The target was a sulfotransferase domain-containing protein from Araneoidea, a group of spiders, and the sequence used may cover only one domain.

Target sequence: MAYGTYQSIRGLMFPGGPMFPKKNIEDTLDYVPHDGDIIIASYPKTGTTWLEYIVLQIVSKGELYPEFDEISLKYIPFLEMMGTSILDKIETELILDKIENPRIYMHHCPYNMVQKNNKAKYLYAYRRPEDTVISYYHF

Starting binder, a 72-residue helical minibinder: MKELRKKLLKLVKKYAKDEEPRQMGINIIRIALFKIEDDKEEAIEFLEEISEYYSKKELFNKLVKLLIKYIN

A model of the two together, with the target as the first chain:
Amino acid sequence: MAYGTYQSIRGLMFPGGPMFPKKNIEDTLDYVPHDGDIIIASYPKTGTTWLEYIVLQIVSKGELYPEFDEISLKYIPFLEMMGTSILDKIETELILDKIENPRIYMHHCPYNMVQKNNKAKYLYAYRRPEDTVISYYHF
Amino acid sequence: MKELRKKLLKLVKKYAKDEEPRQMGINIIRIALFKIEDDKEEAIEFLEEISEYYSKKELFNKLVKLLIKYIN
Repeated sequence: MAYGTYQSIRGLMFPGGPMFPKKNIEDTLDYVPHDGDIIIASYPKTGTTWLEYIVLQIVSKGELYPEFDEISLKYIPFLEMMGTSILDKIETELILDKIENPRIYMHHCPYNMVQKNNKAKYLYAYRRPEDTVISYYHF
Repeated sequence: MKELRKKLLKLVKKYAKDEEPRQMGINIIRIALFKIEDDKEEAIEFLEEISEYYSKKELFNKLVKLLIKYIN
């Protein structure tokens, strides 16, 4: 995060500045996922847009093909920046039918620091040297 | 809103020469557009904070100006 400061929250360093209010990060750490939520998590700069695209295709049953810029701007909230309160108000244009659709959101908090719900799906992307690997967590 | 997103992304492409300014510009757009749908006054407050904090960043000032014009 070259355009800002860093701040310490619960013993770990997180980005700071006007795009990363401390309250949003603390709320993200404390947020308990709802049943059926899909959480996409990664270290920063791991490049999760392709995973976001895949998840959107699965949820839309292959009917949605957003441009990659559209994914980041329109479909998947980033909780440290946007706050957890947005999850009560998100509408996903992907799922316009009268069927209940899962909430999809992302964060960069470590898996061991966030609250968990064994009825949510937690997709963790990480990068090793020369690789990027996806871990799926289902409780 | 589709035309606004296109204009904003065009500004990012035009003025961001490196990955970090480009990603920061996209982040400003993400936050602002979500706030506009929730509370336009919060969106304006955020954009004014960005303008103050990054007062010397030409791209960010152009993004702020366009977004505030849209809100008003």

The target's site combined loops bearing Y3, P18 and M19 with a mostly helical stretch from D69 to K89, where L73, M81, M82 and I86 lay among charged and polar residues. All structures and binding effects here are computed estimates, and confirming them would take experiments.

## Mutant 1: F34H

With F34H in place, predicted binding stayed level, and the starting design remained the current lead. In the binder's second helix, histidine rested against the target's M82 and I86 as phenylalanine had, suggesting that a smaller, more polar ring sufficed.

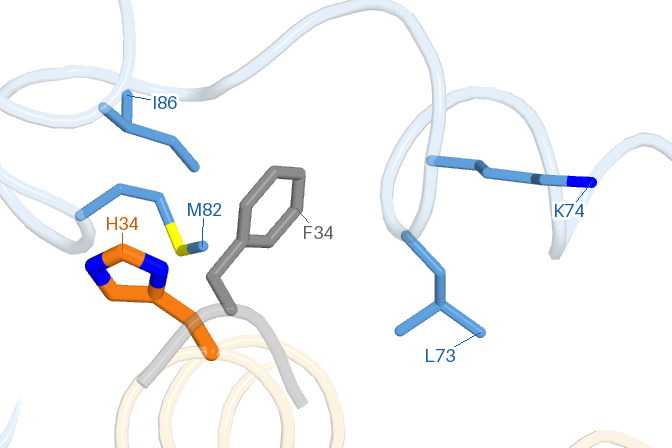
F34H near target L73, K74, M82 and I86, with the old side chain gray, the new one orange and target residues blue. Each close-up shows one of several predicted models, with close polar atoms joined by dashes; a bond that most other predictions lack is treated as absent in the text.

## Mutant 2: F60Y

The F60Y mutant's computed affinity was maintained, and the mutation was set aside. F60, in the binder's fourth helix, had leaned on the target's Y3. Tyrosine only grazed it, at no apparent cost.

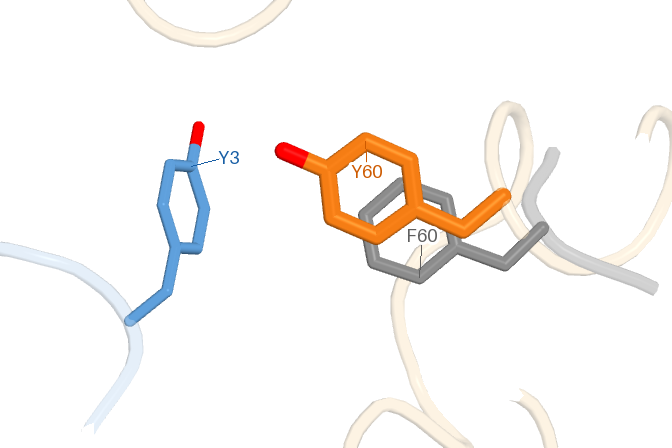
F60Y beside target Y3.

## Mutant 3: K57A

K57A was predicted to perform like the current lead and was not kept. The binder's loop lysine had lain against the target's Y3, whereas alanine made no lasting contact. The long side chain seemed dispensable.

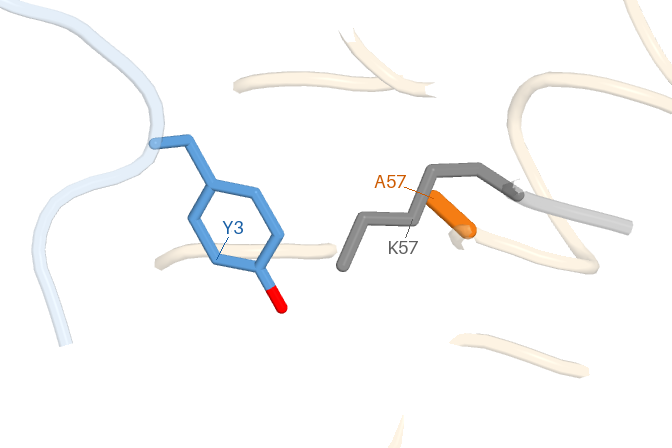
K57A with target Y3.

## Mutant 4: F60I

The F60I mutant was expected to bind about as tightly as the current lead, which stood. Isoleucine preserved the contact with the target's Y3, so an aromatic ring appeared unnecessary here.

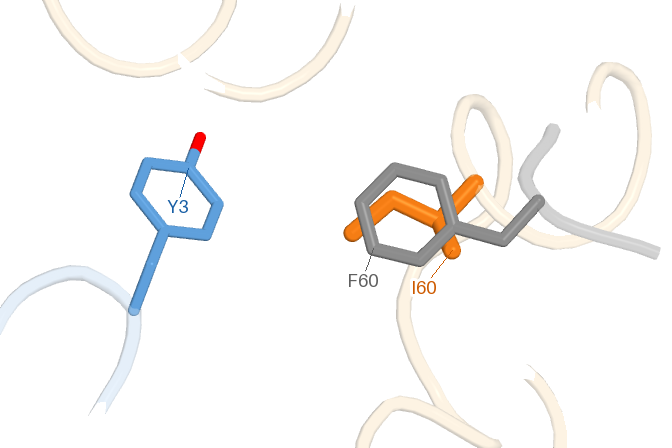
F60I and target Y3.

## Mutant 5: P21V

For P21V, modelled binding held steady, and proline was retained. Early in the binder's second helix, either small nonpolar residue could sit against the target's Y3.

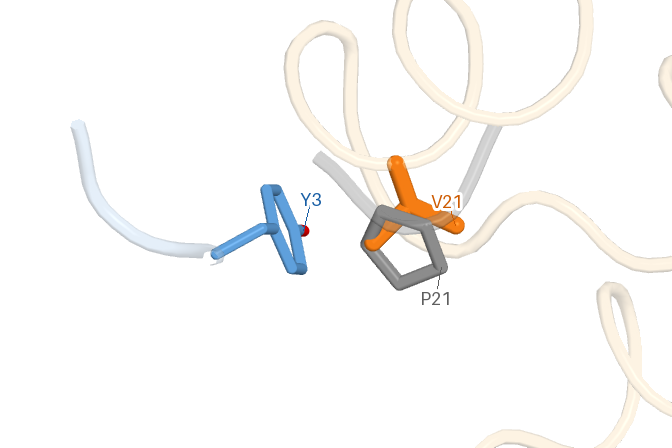
P21V next to target Y3.

## Mutant 6: I31L

With I31L, predicted binding stayed level, leaving the current lead unchanged. Leucine, an isomer of isoleucine, met the same target methionines, M19 and M81, from the binder's second helix. Binder Y53 gained a hydrogen bond to target T5 without a clear benefit.

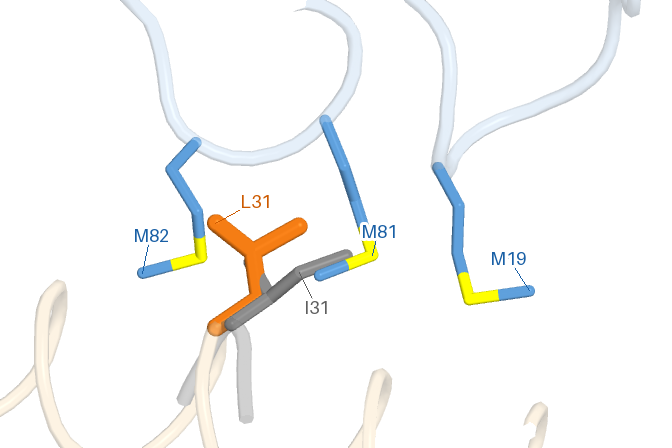
I31L among target M19, M81 and M82.

## Mutant 7: R5Q

The R5Q mutant's computed affinity increased greatly, and it became the current lead. In the binder's first helix, R5 had pressed on the target's L73 while holding a positive charge near the target's K74. Neutral glutamine only brushed both, and binder R30 gained contact with target P77. Relief of charge repulsion probably outweighed the lost packing.

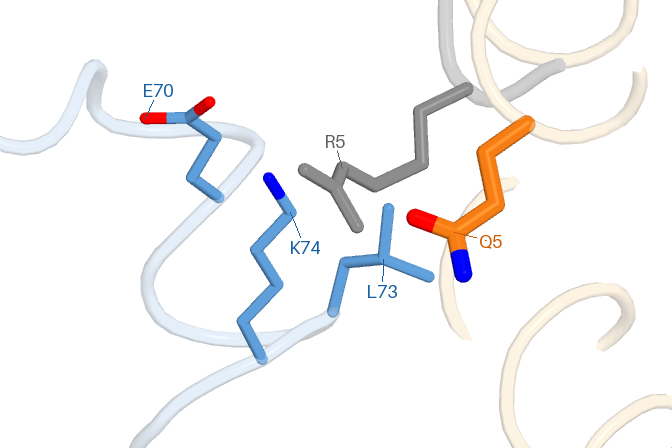
R5Q near target E70, L73 and K74.

## Mutant 8: K13Y

K13Y was predicted to underperform the current lead and was dropped. K13, in the binder's first helix, had formed a salt bridge with the target's E67, while uncharged tyrosine found no stable partner. The binder also lost its R22 salt bridge to target D69, its Q23 hydrogen bond to S72 and its L9 contact with L73.

New contacts from binder R30 to target S72 and binder Y54 to target M19 evidently did not compensate. The lysine may have helped hold the binder against this acidic edge.

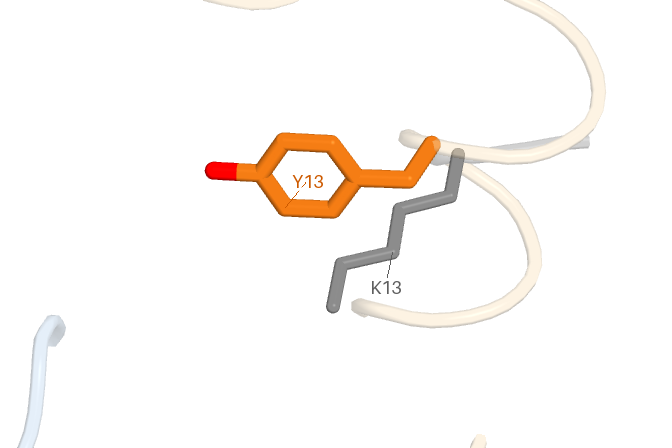
K13Y with the old binder laid onto the new pose, where no target residue was close enough to draw.

## Mutant 9: F34Y

The F34Y mutant was expected to bind about as tightly as the current lead and was not adopted. Tyrosine kept the ring's contacts with the target's M82, I86 and K89 and added a hydrogen bond to S85. That bond may merely have replaced one to water.

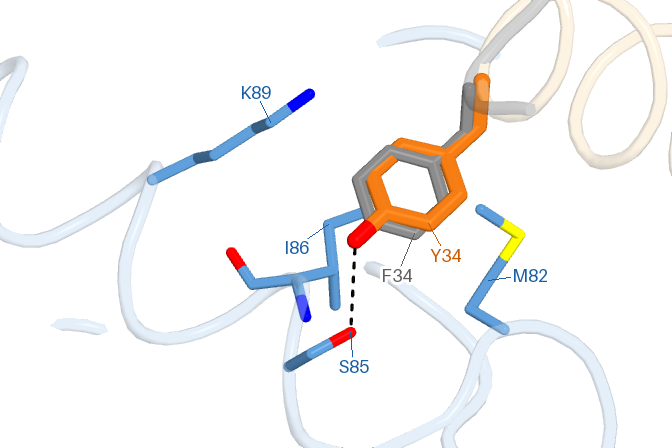
F34Y with target M82, S85, I86 and K89.

## Mutant 10: L9Q

For L9Q, modelled binding held steady, so leucine stayed. Glutamine still reached the target's L73 from the binder's first helix, and binder Q5 now settled against L73 too. This contact apparently tolerated a polar side chain.

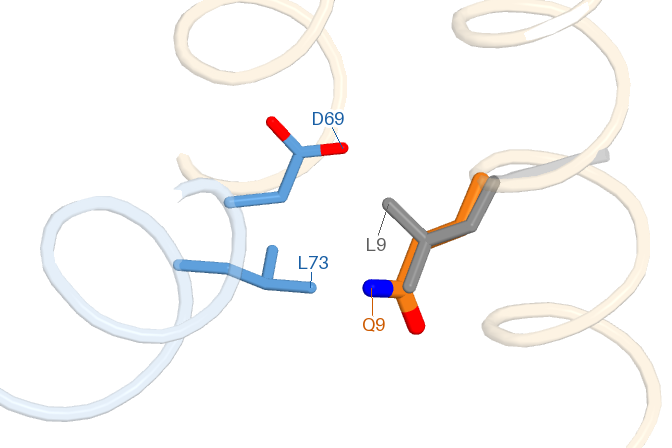
L9Q beside target D69 and L73.

## Mutant 11: M24A

With M24A in place, predicted binding fell, and the mutation was discarded. From the binder's second helix, M24 had spanned the target's Y3 and M19, but alanine reached only Y3. Binder Q23 lost its hydrogen bond to target S72, and binder R30 lost its bond to the L73 backbone and its contact with K74.

Binder L9 and Y54 picked up contacts with target D69 and M19, respectively. Even so, methionine's long nonpolar chain seemed to be needed to seat the helix.

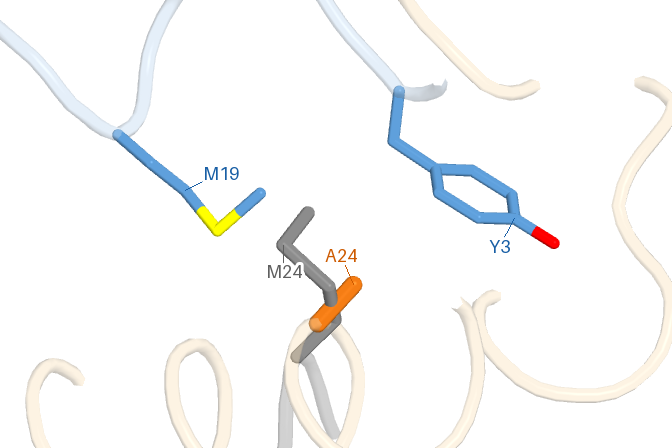
M24A with target Y3 and M19.

## Mutant 12: N27R

The N27R mutant's computed affinity increased, and it became the current lead, carrying R5Q with it. N27, in the binder's second helix, had touched the target's M81. Arginine kept that contact and extended to F78, although binder R30 no longer rested on target S72. Greater reach was the likely benefit, since arginine's long chain and flat tip can lie against aromatic and nonpolar surfaces.

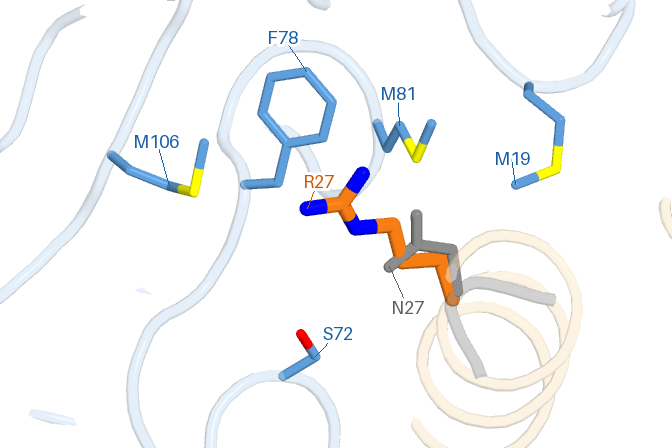
N27R among target M19, S72, F78, M81 and M106.

## Mutant 13: I31V

I31V was predicted to outperform the current lead and replaced it, joining R5Q and N27R. Isoleucine had contacted the target's M19, M81 and M82, while valine kept M81 and M82 but no longer reached M19. The contacts alone did not explain the gain. A smaller side chain may have eased crowding, consistent with the neutral result for equally bulky leucine, though that was tried in the starting design.

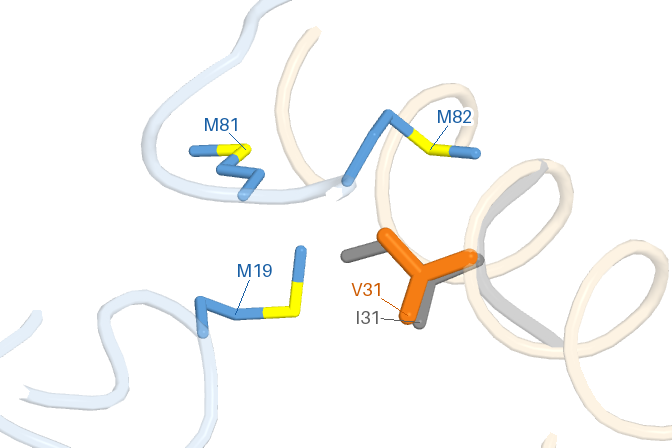
I31V near target M19, M81 and M82.

## Mutant 14: I28Q

The I28Q mutant was expected to bind far less tightly than the current lead and was rejected. Glutamine still touched the target's M19 from the binder's second helix, but binder M24 left Y3 and M19 for target F20. Binder E20 newly met target K45, and binder R27 met M106. A polar amide was probably costly to bury against methionine, and it appeared to shift the surrounding interface.

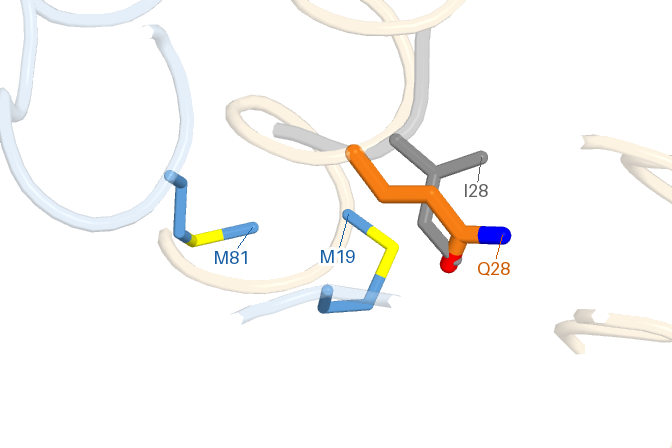
I28Q with target M19 and M81.

## Mutant 15: E20D

For E20D, modelled binding held steady, and the current lead stood. At the start of the binder's second helix, glutamate had lain against the target's Y3. The shorter aspartate only skimmed M1 and Y3, suggesting that the original contact contributed little.

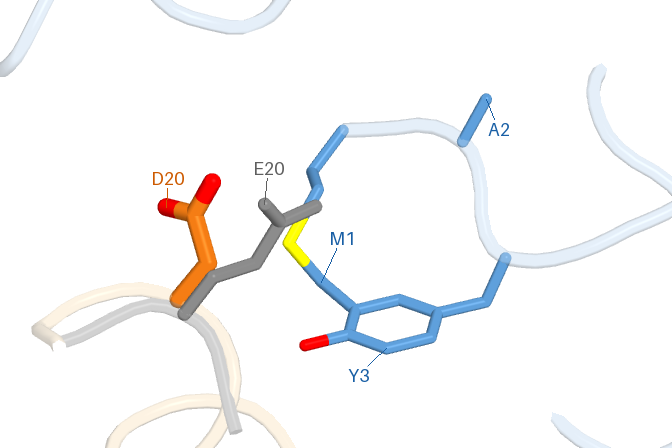
E20D near target M1, A2 and Y3.

## Mutant 16: K57Y

With K57Y, predicted binding stayed level, and the mutation was not carried forward. The binder's lysine had by now only glanced off the target's Y3, and tyrosine made similarly faint contact with A2. As with alanine, this loop position seemed peripheral.

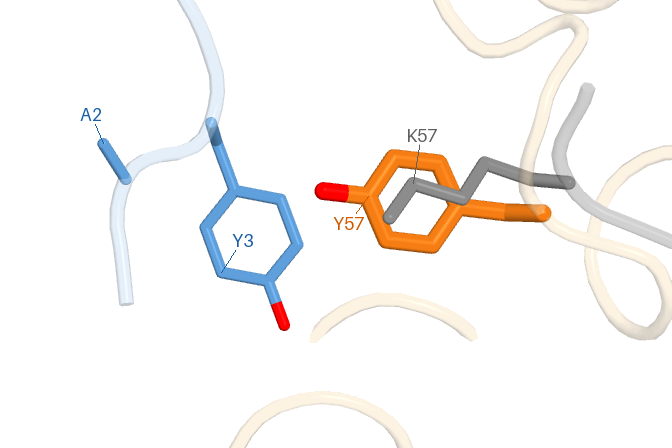
K57Y beside target A2 and Y3.

## The resulting design

The best design carried R5Q, N27R and I31V. It was predicted to bind far better than the starting binder, and its interface was modelled with confidence.

Final sequence: MKELQKKLLKLVKKYAKDEEPRQMGIRIIRVALFKIEDDKEEAIEFLEEISEYYSKKELFNKLVKLLIKYIN

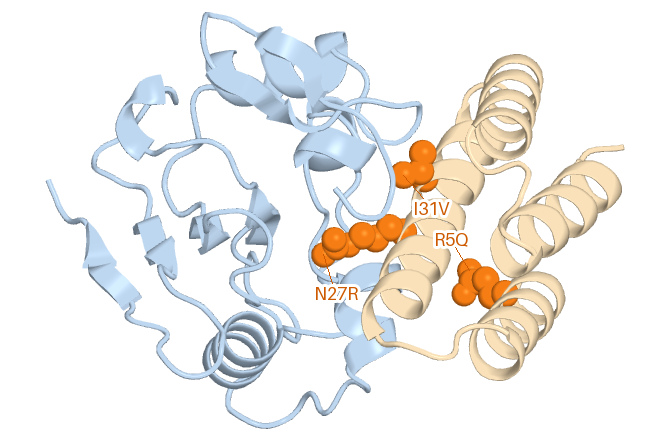
The final complex, with the target pale blue, the binder pale orange and side chains that differ from the start as orange spheres.

## What the predictions favored

The binder's second helix carried most of the interface. The predictions favored a long nonpolar side chain at 24 across the target's Y3 and M19, a hydrophobic one at 28 against M19, arginine at 27 reaching F78 and M81, and compact valine at 31 against M81 and M82. Binder F46, I50, Y53 and Y54 also covered the target's loops, but were never mutated.

Along the target's charged edge, the predictions favored neutral glutamine at binder position 5, near K74, and lysine at 13, which could pair with E67. Binder R22 paired with target D69, Q23 hydrogen-bonded to S72, and R30 to the S72 and L73 backbone, though these were not tested directly. Binder positions 9, 20, 21, 34, 57 and 60 tolerated the mutations tried without a clear gain.

The predictions argued against placing positive charge beside the target's K74, giving up the salt bridge to E67, trimming binder M24 to alanine, or putting a polar side chain at 28 against the target's M19.